Side-chain replacements in an antibody Fv designed against NrdI

The starting design is an antibody Fv modelled against helices and adjoining loops of protein NrdI from unclassified Caudoviricetes, with both variable domains in contact. All structures are computed, and each effect described reflects a score of the predicted interface, not a measurement.

Target: MKLLYFSLTGNSKKFAEKLDSSIVGEPIELNRDNCDDIKMDEEYVLVCGSYNTPHAIYNHVEKFFNNGNNLELCKGIIGSGNRNLNYQFLTTPKRLCSDFNLELIAGVELFGIKNEHLEVNKKLEELSNSSIIN

Starting design: VH: EVQLVESGGGLVQPGGSLRLSCAASGFDLYDYYMHWVRQAPGKGLEWVASIRPKTRRTSYADSVKGRFTISADTSKNTAYLQMNSLRAEDTAVYYCARFPKQYDPNGKPKQSSYWGQGTLVTVSS VL: DIQMTQSPSSLSASVGDRVTITCRASQSIFRRLAWYQQKPGKAPKLLIYSASNLESGVPSRFSGSRSGTDFTLTISSLQPEDFATYYCQQDFGRRYTFGQGTKVEIK

Numbering is sequential along each chain; binder residues carry VH or VL, and unprefixed residues belong to the target. VH gathers around target residues 98–101, with VH R52 and VH K54 forming salt bridges to D99. VL R32 pairs with E103, while VL F30 lies among E103, I105, K123, E126 and L127. Each variant is compared with the baseline, the best design so far, initially this one.

Variant 1 combines VH Y103→E with VL F30→Y and is predicted to be severely damaging. In the baseline, VH Y103 rests against K94 and L104, and VL F30 covers the patch around I105 and L127. The variant cannot be placed reliably, so its contacts are unknown. Both replacements add polarity at partly nonpolar sites, a plausible cost that this pairing cannot assign to either.

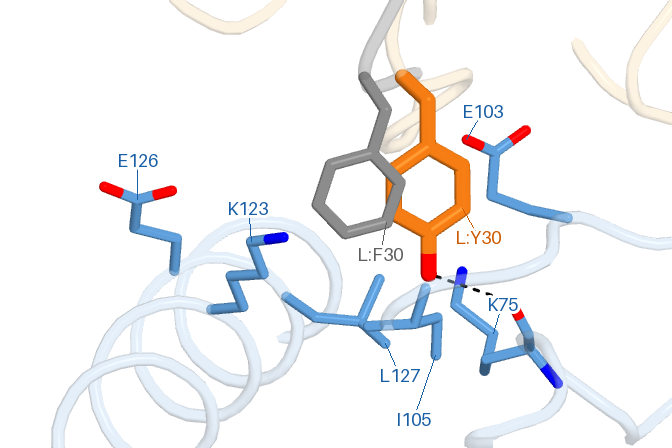
VL F30→Y is shown with the old side chain gray, the new one orange, and target residues including E103, I105 and L127 blue. In every panel, a dashed line is a polar contact in that particular model; the text counts only contacts that most of the models share.

Variant 2, VL Q27→S, is predicted to be tolerated, with essentially no change. Serine touches S130 as glutamine does, suggesting that this contact does not need the longer side chain. New contacts from VH K101 and VL Y96 to N101 bring no net benefit, and the baseline stays.

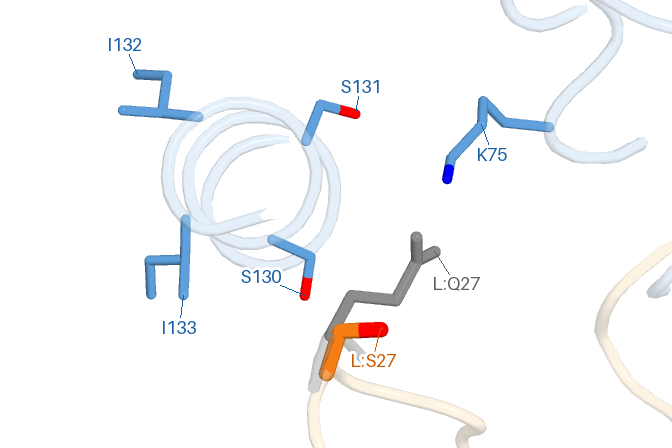
VL Q27→S is shown near target K75, S130 and I133.

Variant 3 pairs VL F30→Y with VL Y96→F and is level with the baseline by the score. VL Y30 retains packing against E103 and L127 only, and VL F96 lacks the hydroxyl that hydrogen-bonds to N101. A new hydrogen bond from VH K101 to N101 and a salt bridge from VL R31 to E103 may compensate. The pair is not adopted, but it makes VH Y103→E the likelier source of harm in variant 1.

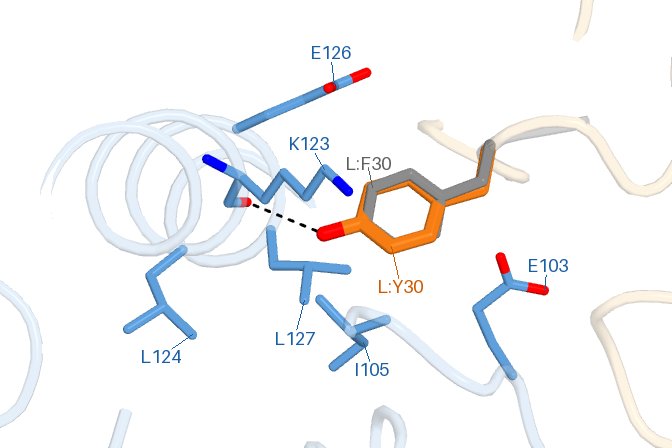
VL F30→Y appears among target E103, I105, K123 and L127.

With VL S28→M, variant 4 is neither a better nor a poorer predicted binder. Methionine gives up serine's hydrogen bond to E126 and leans on L127, while the backbone bond to S130 persists. Nonpolar packing appears to offset the lost polar contact, and the baseline keeps serine.

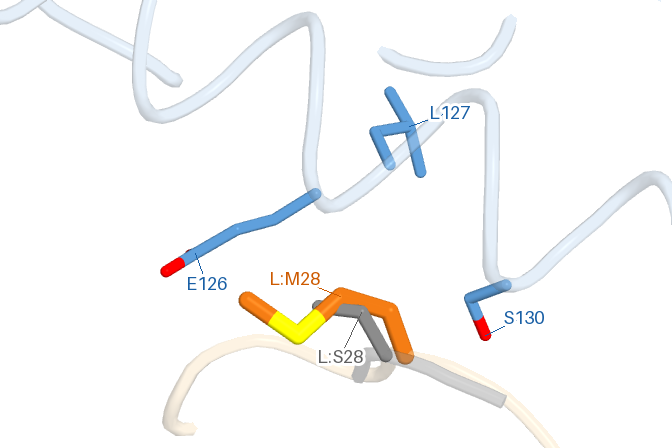
VL S28→M is drawn beside target E126, L127 and S130.

Variant 5, carrying VL R32→K and VL R94→V, is a far poorer predicted binder. In the baseline, VL R32 hydrogen-bonds to N101 and the L102 backbone as well as pairing with E103, and VL R94 reaches the L71 backbone. No dependable pose emerges for the variant. Lysine offers fewer hydrogen-bond donors than arginine and valine's side chain offers none, so either replacement could be responsible.

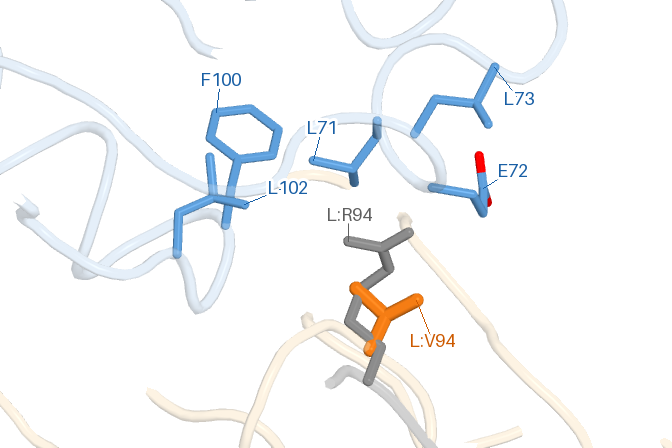
VL R94→V is shown with target L71, E72 and F100.

VH D104→S and VL Q27→E together make variant 6 markedly inferior by the score. The original residues supply a backbone hydrogen bond to S98 and packing against S130, respectively, and the new arrangement is uncertain. Those contacts do not readily explain so large a loss.

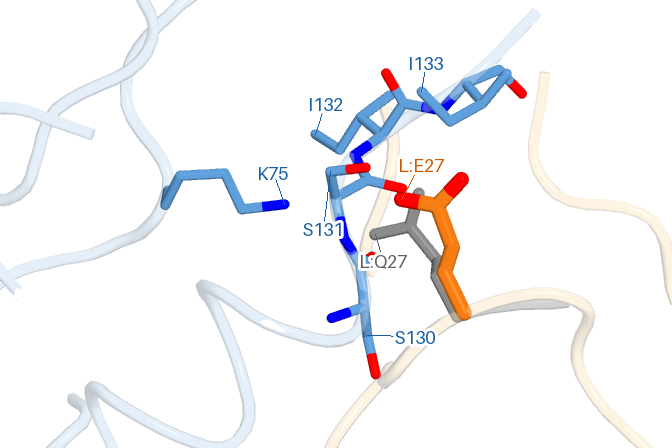
VL Q27→E is overlaid on the baseline pose near target K75, S130 and I133.

Variant 7 carries VL F30→L alone, which is predicted to be damaging. Phenylalanine spans the patch from E103 and I105 to L127, whereas the leucine variant has no well-defined placement. Because leucine is also hydrophobic, the site seems to favor the breadth and flatness of a ring.

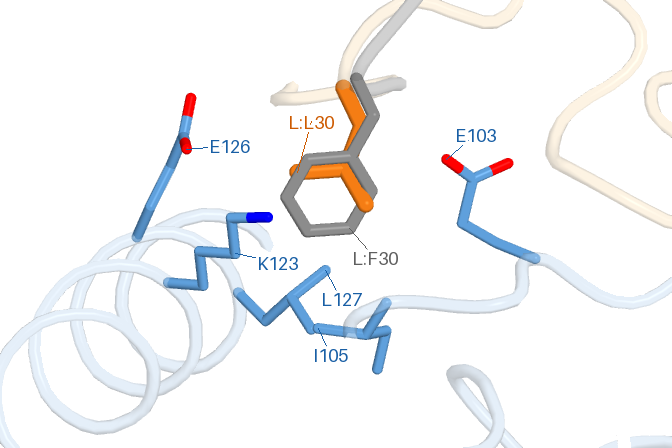
VL F30→L is shown against target I105, K123, E126 and L127.

In variant 8, VH D104→N and VL D91→Q yield a much poorer predicted binder. VH D104 bonds to S98 through its backbone, VL D91 only grazes N101, and the variant's contacts cannot be assigned. The aspartates may matter for loop shape or charge balance, but their direct contacts leave the result unexplained.

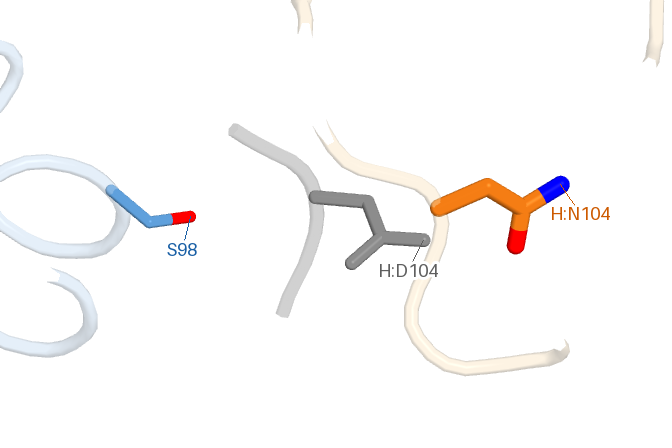
VH D104→N is superimposed on the baseline pose beside target S98.

Variant 9 joins VH K54→V to VL G93→A and is predicted to be strongly damaging. Valine cannot reproduce the lysine's salt bridge to D99. VL G93 makes little contact with N101, although an added methyl group could strain its loop. The pose is unreliable, and the two effects cannot be separated.

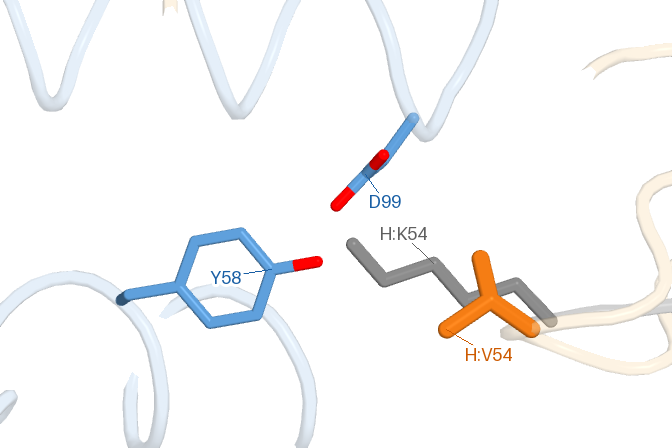
VH K54→V is drawn with target Y58 and D99.

Variant 10, VL F30→V, is far inferior by the score. The ring's broad packing gives way to an uncertain pose. Short, branched valine probably covers even less of the I105 and L127 surface than leucine, consistent with its larger penalty and with the tolerance of tyrosine in variant 3.

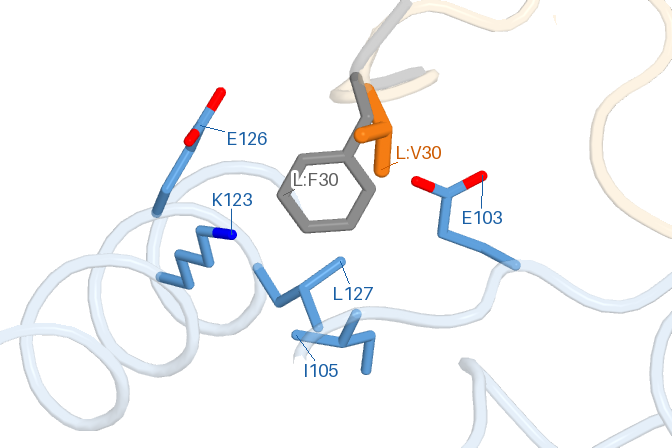
VL F30→V is laid onto the baseline pose among target E103, I105, K123 and L127.

Combining VH Y103→P with VL F30→L in variant 11 is predicted to be highly damaging. Aromatic rings are removed from both the K94/L104 and I105/L127 patches, and no trustworthy placement results. The loss exceeds that of the leucine alone, suggesting that proline adds a cost through reduced packing or a constrained backbone.

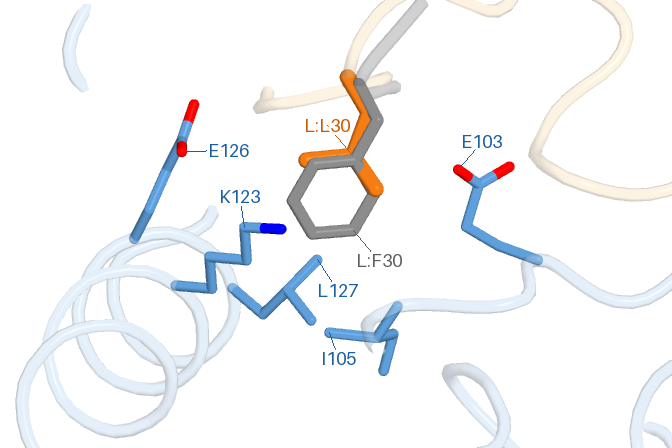
VL F30→L appears beside target E103, I105, E126 and L127.

Variant 12, with VH K54→S and VL S28→G, is a poorer predicted binder. It removes the charge that pairs with D99 and the hydroxyl that bonds to E126, leaving the binding arrangement unresolved. Both variants lacking VH K54 lose ground, which fits a useful salt bridge, although neither isolates it.

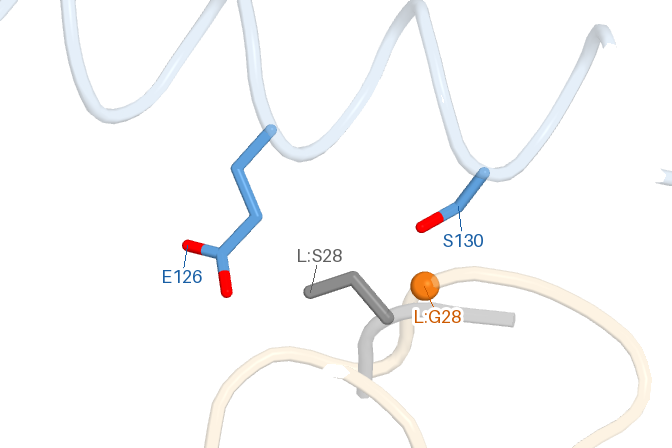
VL S28→G is shown next to target E126 and S130.

Variant 13 introduces VH R57→Y and VH Y103→F, a pair predicted to be advantageous. VH Y57 keeps the arginine's contact with L71, loses that with F100, and adds a hydrogen bond to E72. VH F103 still lies against K94 and L104, so that packing appears not to need a hydroxyl. VL F92 also gains contact with K75. Neither replacement can be credited alone, and both enter the baseline.

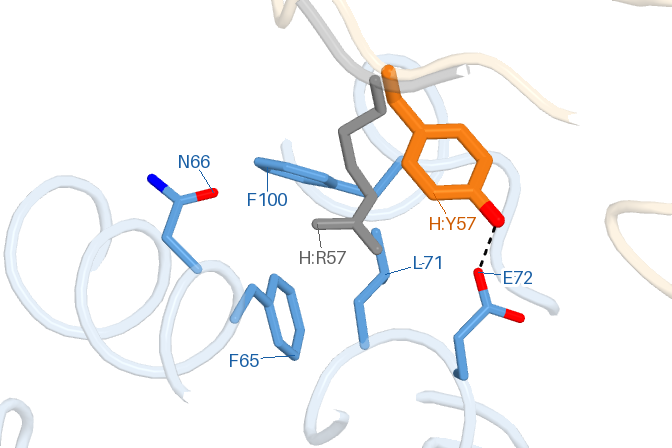
VH R57→Y is shown among target L71, E72 and F100.

Variant 14, VL F92→H, is inferior to this new baseline by the score. Histidine trades packing against K75 and E103 for a hydrogen bond to the C74 backbone, while VH Y57 loses its contacts with L71 and E72. The smaller, more polar ring probably suits the aliphatic stems of K75 and E103 less well, and phenylalanine is retained.

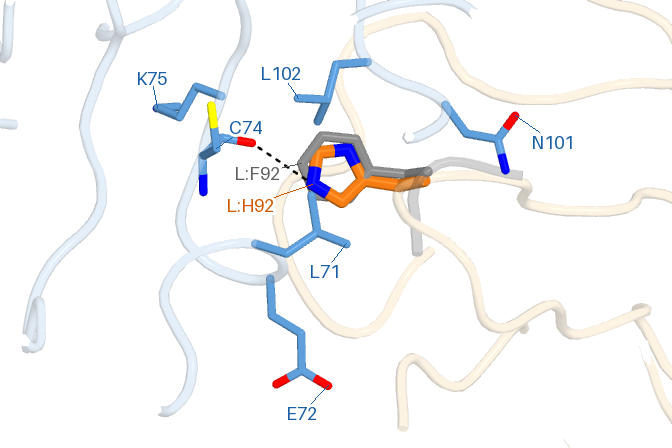
VL F92→H is shown near target C74, K75 and N101, with the baseline binder laid onto the variant's pose.

VL R94→Q makes variant 15 a better predicted binder. Arginine hydrogen-bonds to the backbone of L71 and E72; glutamine bonds instead to that of F100 and N101 while still touching L71. Its shorter, neutral side chain can both donate and accept hydrogen bonds, which may suit this stretch. Elsewhere, VH R52 gains a bond to the D99 backbone and VH Y57 loses its bond to E72. The replacement is carried forward.

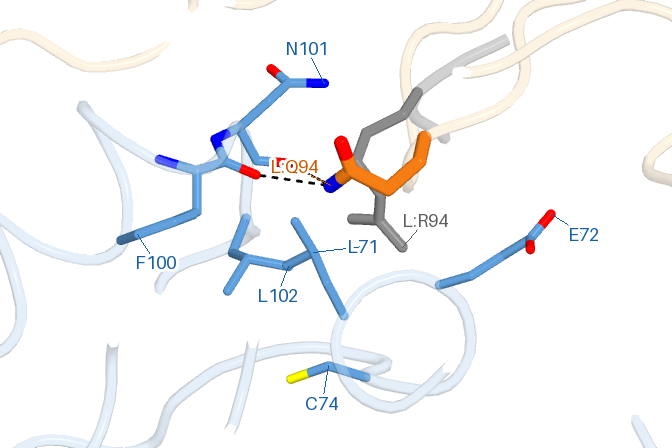
VL R94→Q is drawn with target L71, E72, F100 and N101.

Variant 16 combines VH Y33→W with VH K101→L and is superior by the score. Tryptophan preserves tyrosine's packing against F100 and N101, extends it to D99, and adds hydrogen bonding to the backbone at S98 and D99. VH K101 only brushes S98, and leucine makes no consistent target contact. The bond from VH Y57 to E72 returns, while that from VH R52 to the D99 backbone disappears. The larger indole ring offers a plausible explanation, but the gain belongs to the pair, and both are kept.

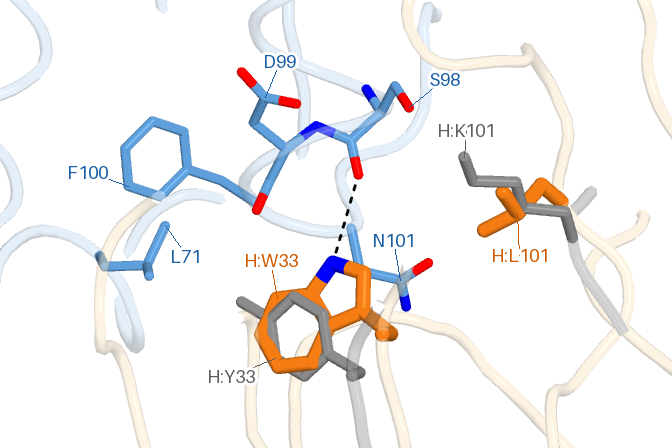
VH Y33→W and VH K101→L are shown with target S98, D99, F100 and N101.

Variant 16 is the best design overall, a far better predicted binder than the start, with a confidently modelled interface. It carries VH Y33→W, VH R57→Y, VH K101→L, VH Y103→F and VL R94→Q.

Final design: VH: EVQLVESGGGLVQPGGSLRLSCAASGFDLYDYWMHWVRQAPGKGLEWVASIRPKTRYTSYADSVKGRFTISADTSKNTAYLQMNSLRAEDTAVYYCARFPLQFDPNGKPKQSSYWGQGTLVTVSS VL: DIQMTQSPSSLSASVGDRVTITCRASQSIFRRLAWYQQKPGKAPKLLIYSASNLESGVPSRFSGSRSGTDFTLTISSLQPEDFATYYCQQDFGQRYTFGQGTKVEIK

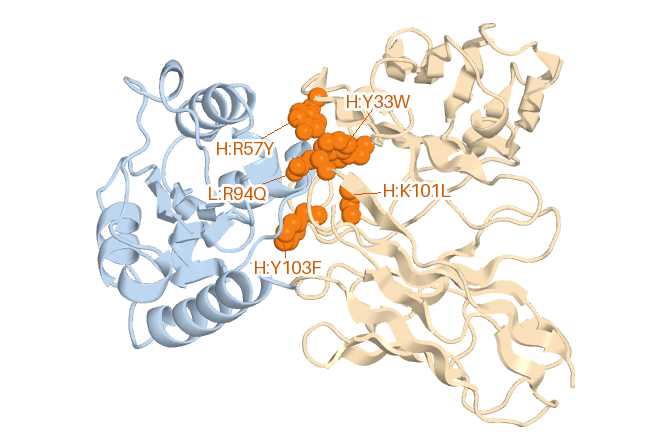
The whole final complex shows the target in pale blue, the binder in pale orange, and side chains that differ from the start as orange spheres.

The predictions favor a binder that hydrogen-bonds along target residues 98–104, often to the backbone, and surrounds them with aromatic packing. Single replacements give the clearest support to an aromatic ring at VL 30 against I105 and L127, phenylalanine at VL 92 against K75 and E103, and glutamine at VL 94 beside F100 and N101. Paired replacements support, less directly, tryptophan at VH 33, tyrosine at VH 57 and an aromatic ring at VH 103. The favored design also keeps basic partners for the target's acids: VH R52 and VH K54 for D99, VL R32 for E103, and VL R66 for E126.

Some variation appears acceptable at VL 27, VL 28 and VL 96. The predictions disfavor leucine or valine at VL 30 and histidine at VL 92. On the evidence of pairs only, they also argue against glutamate or proline at VH 103 and for caution in replacing VH K54, VH D104 or VL R32.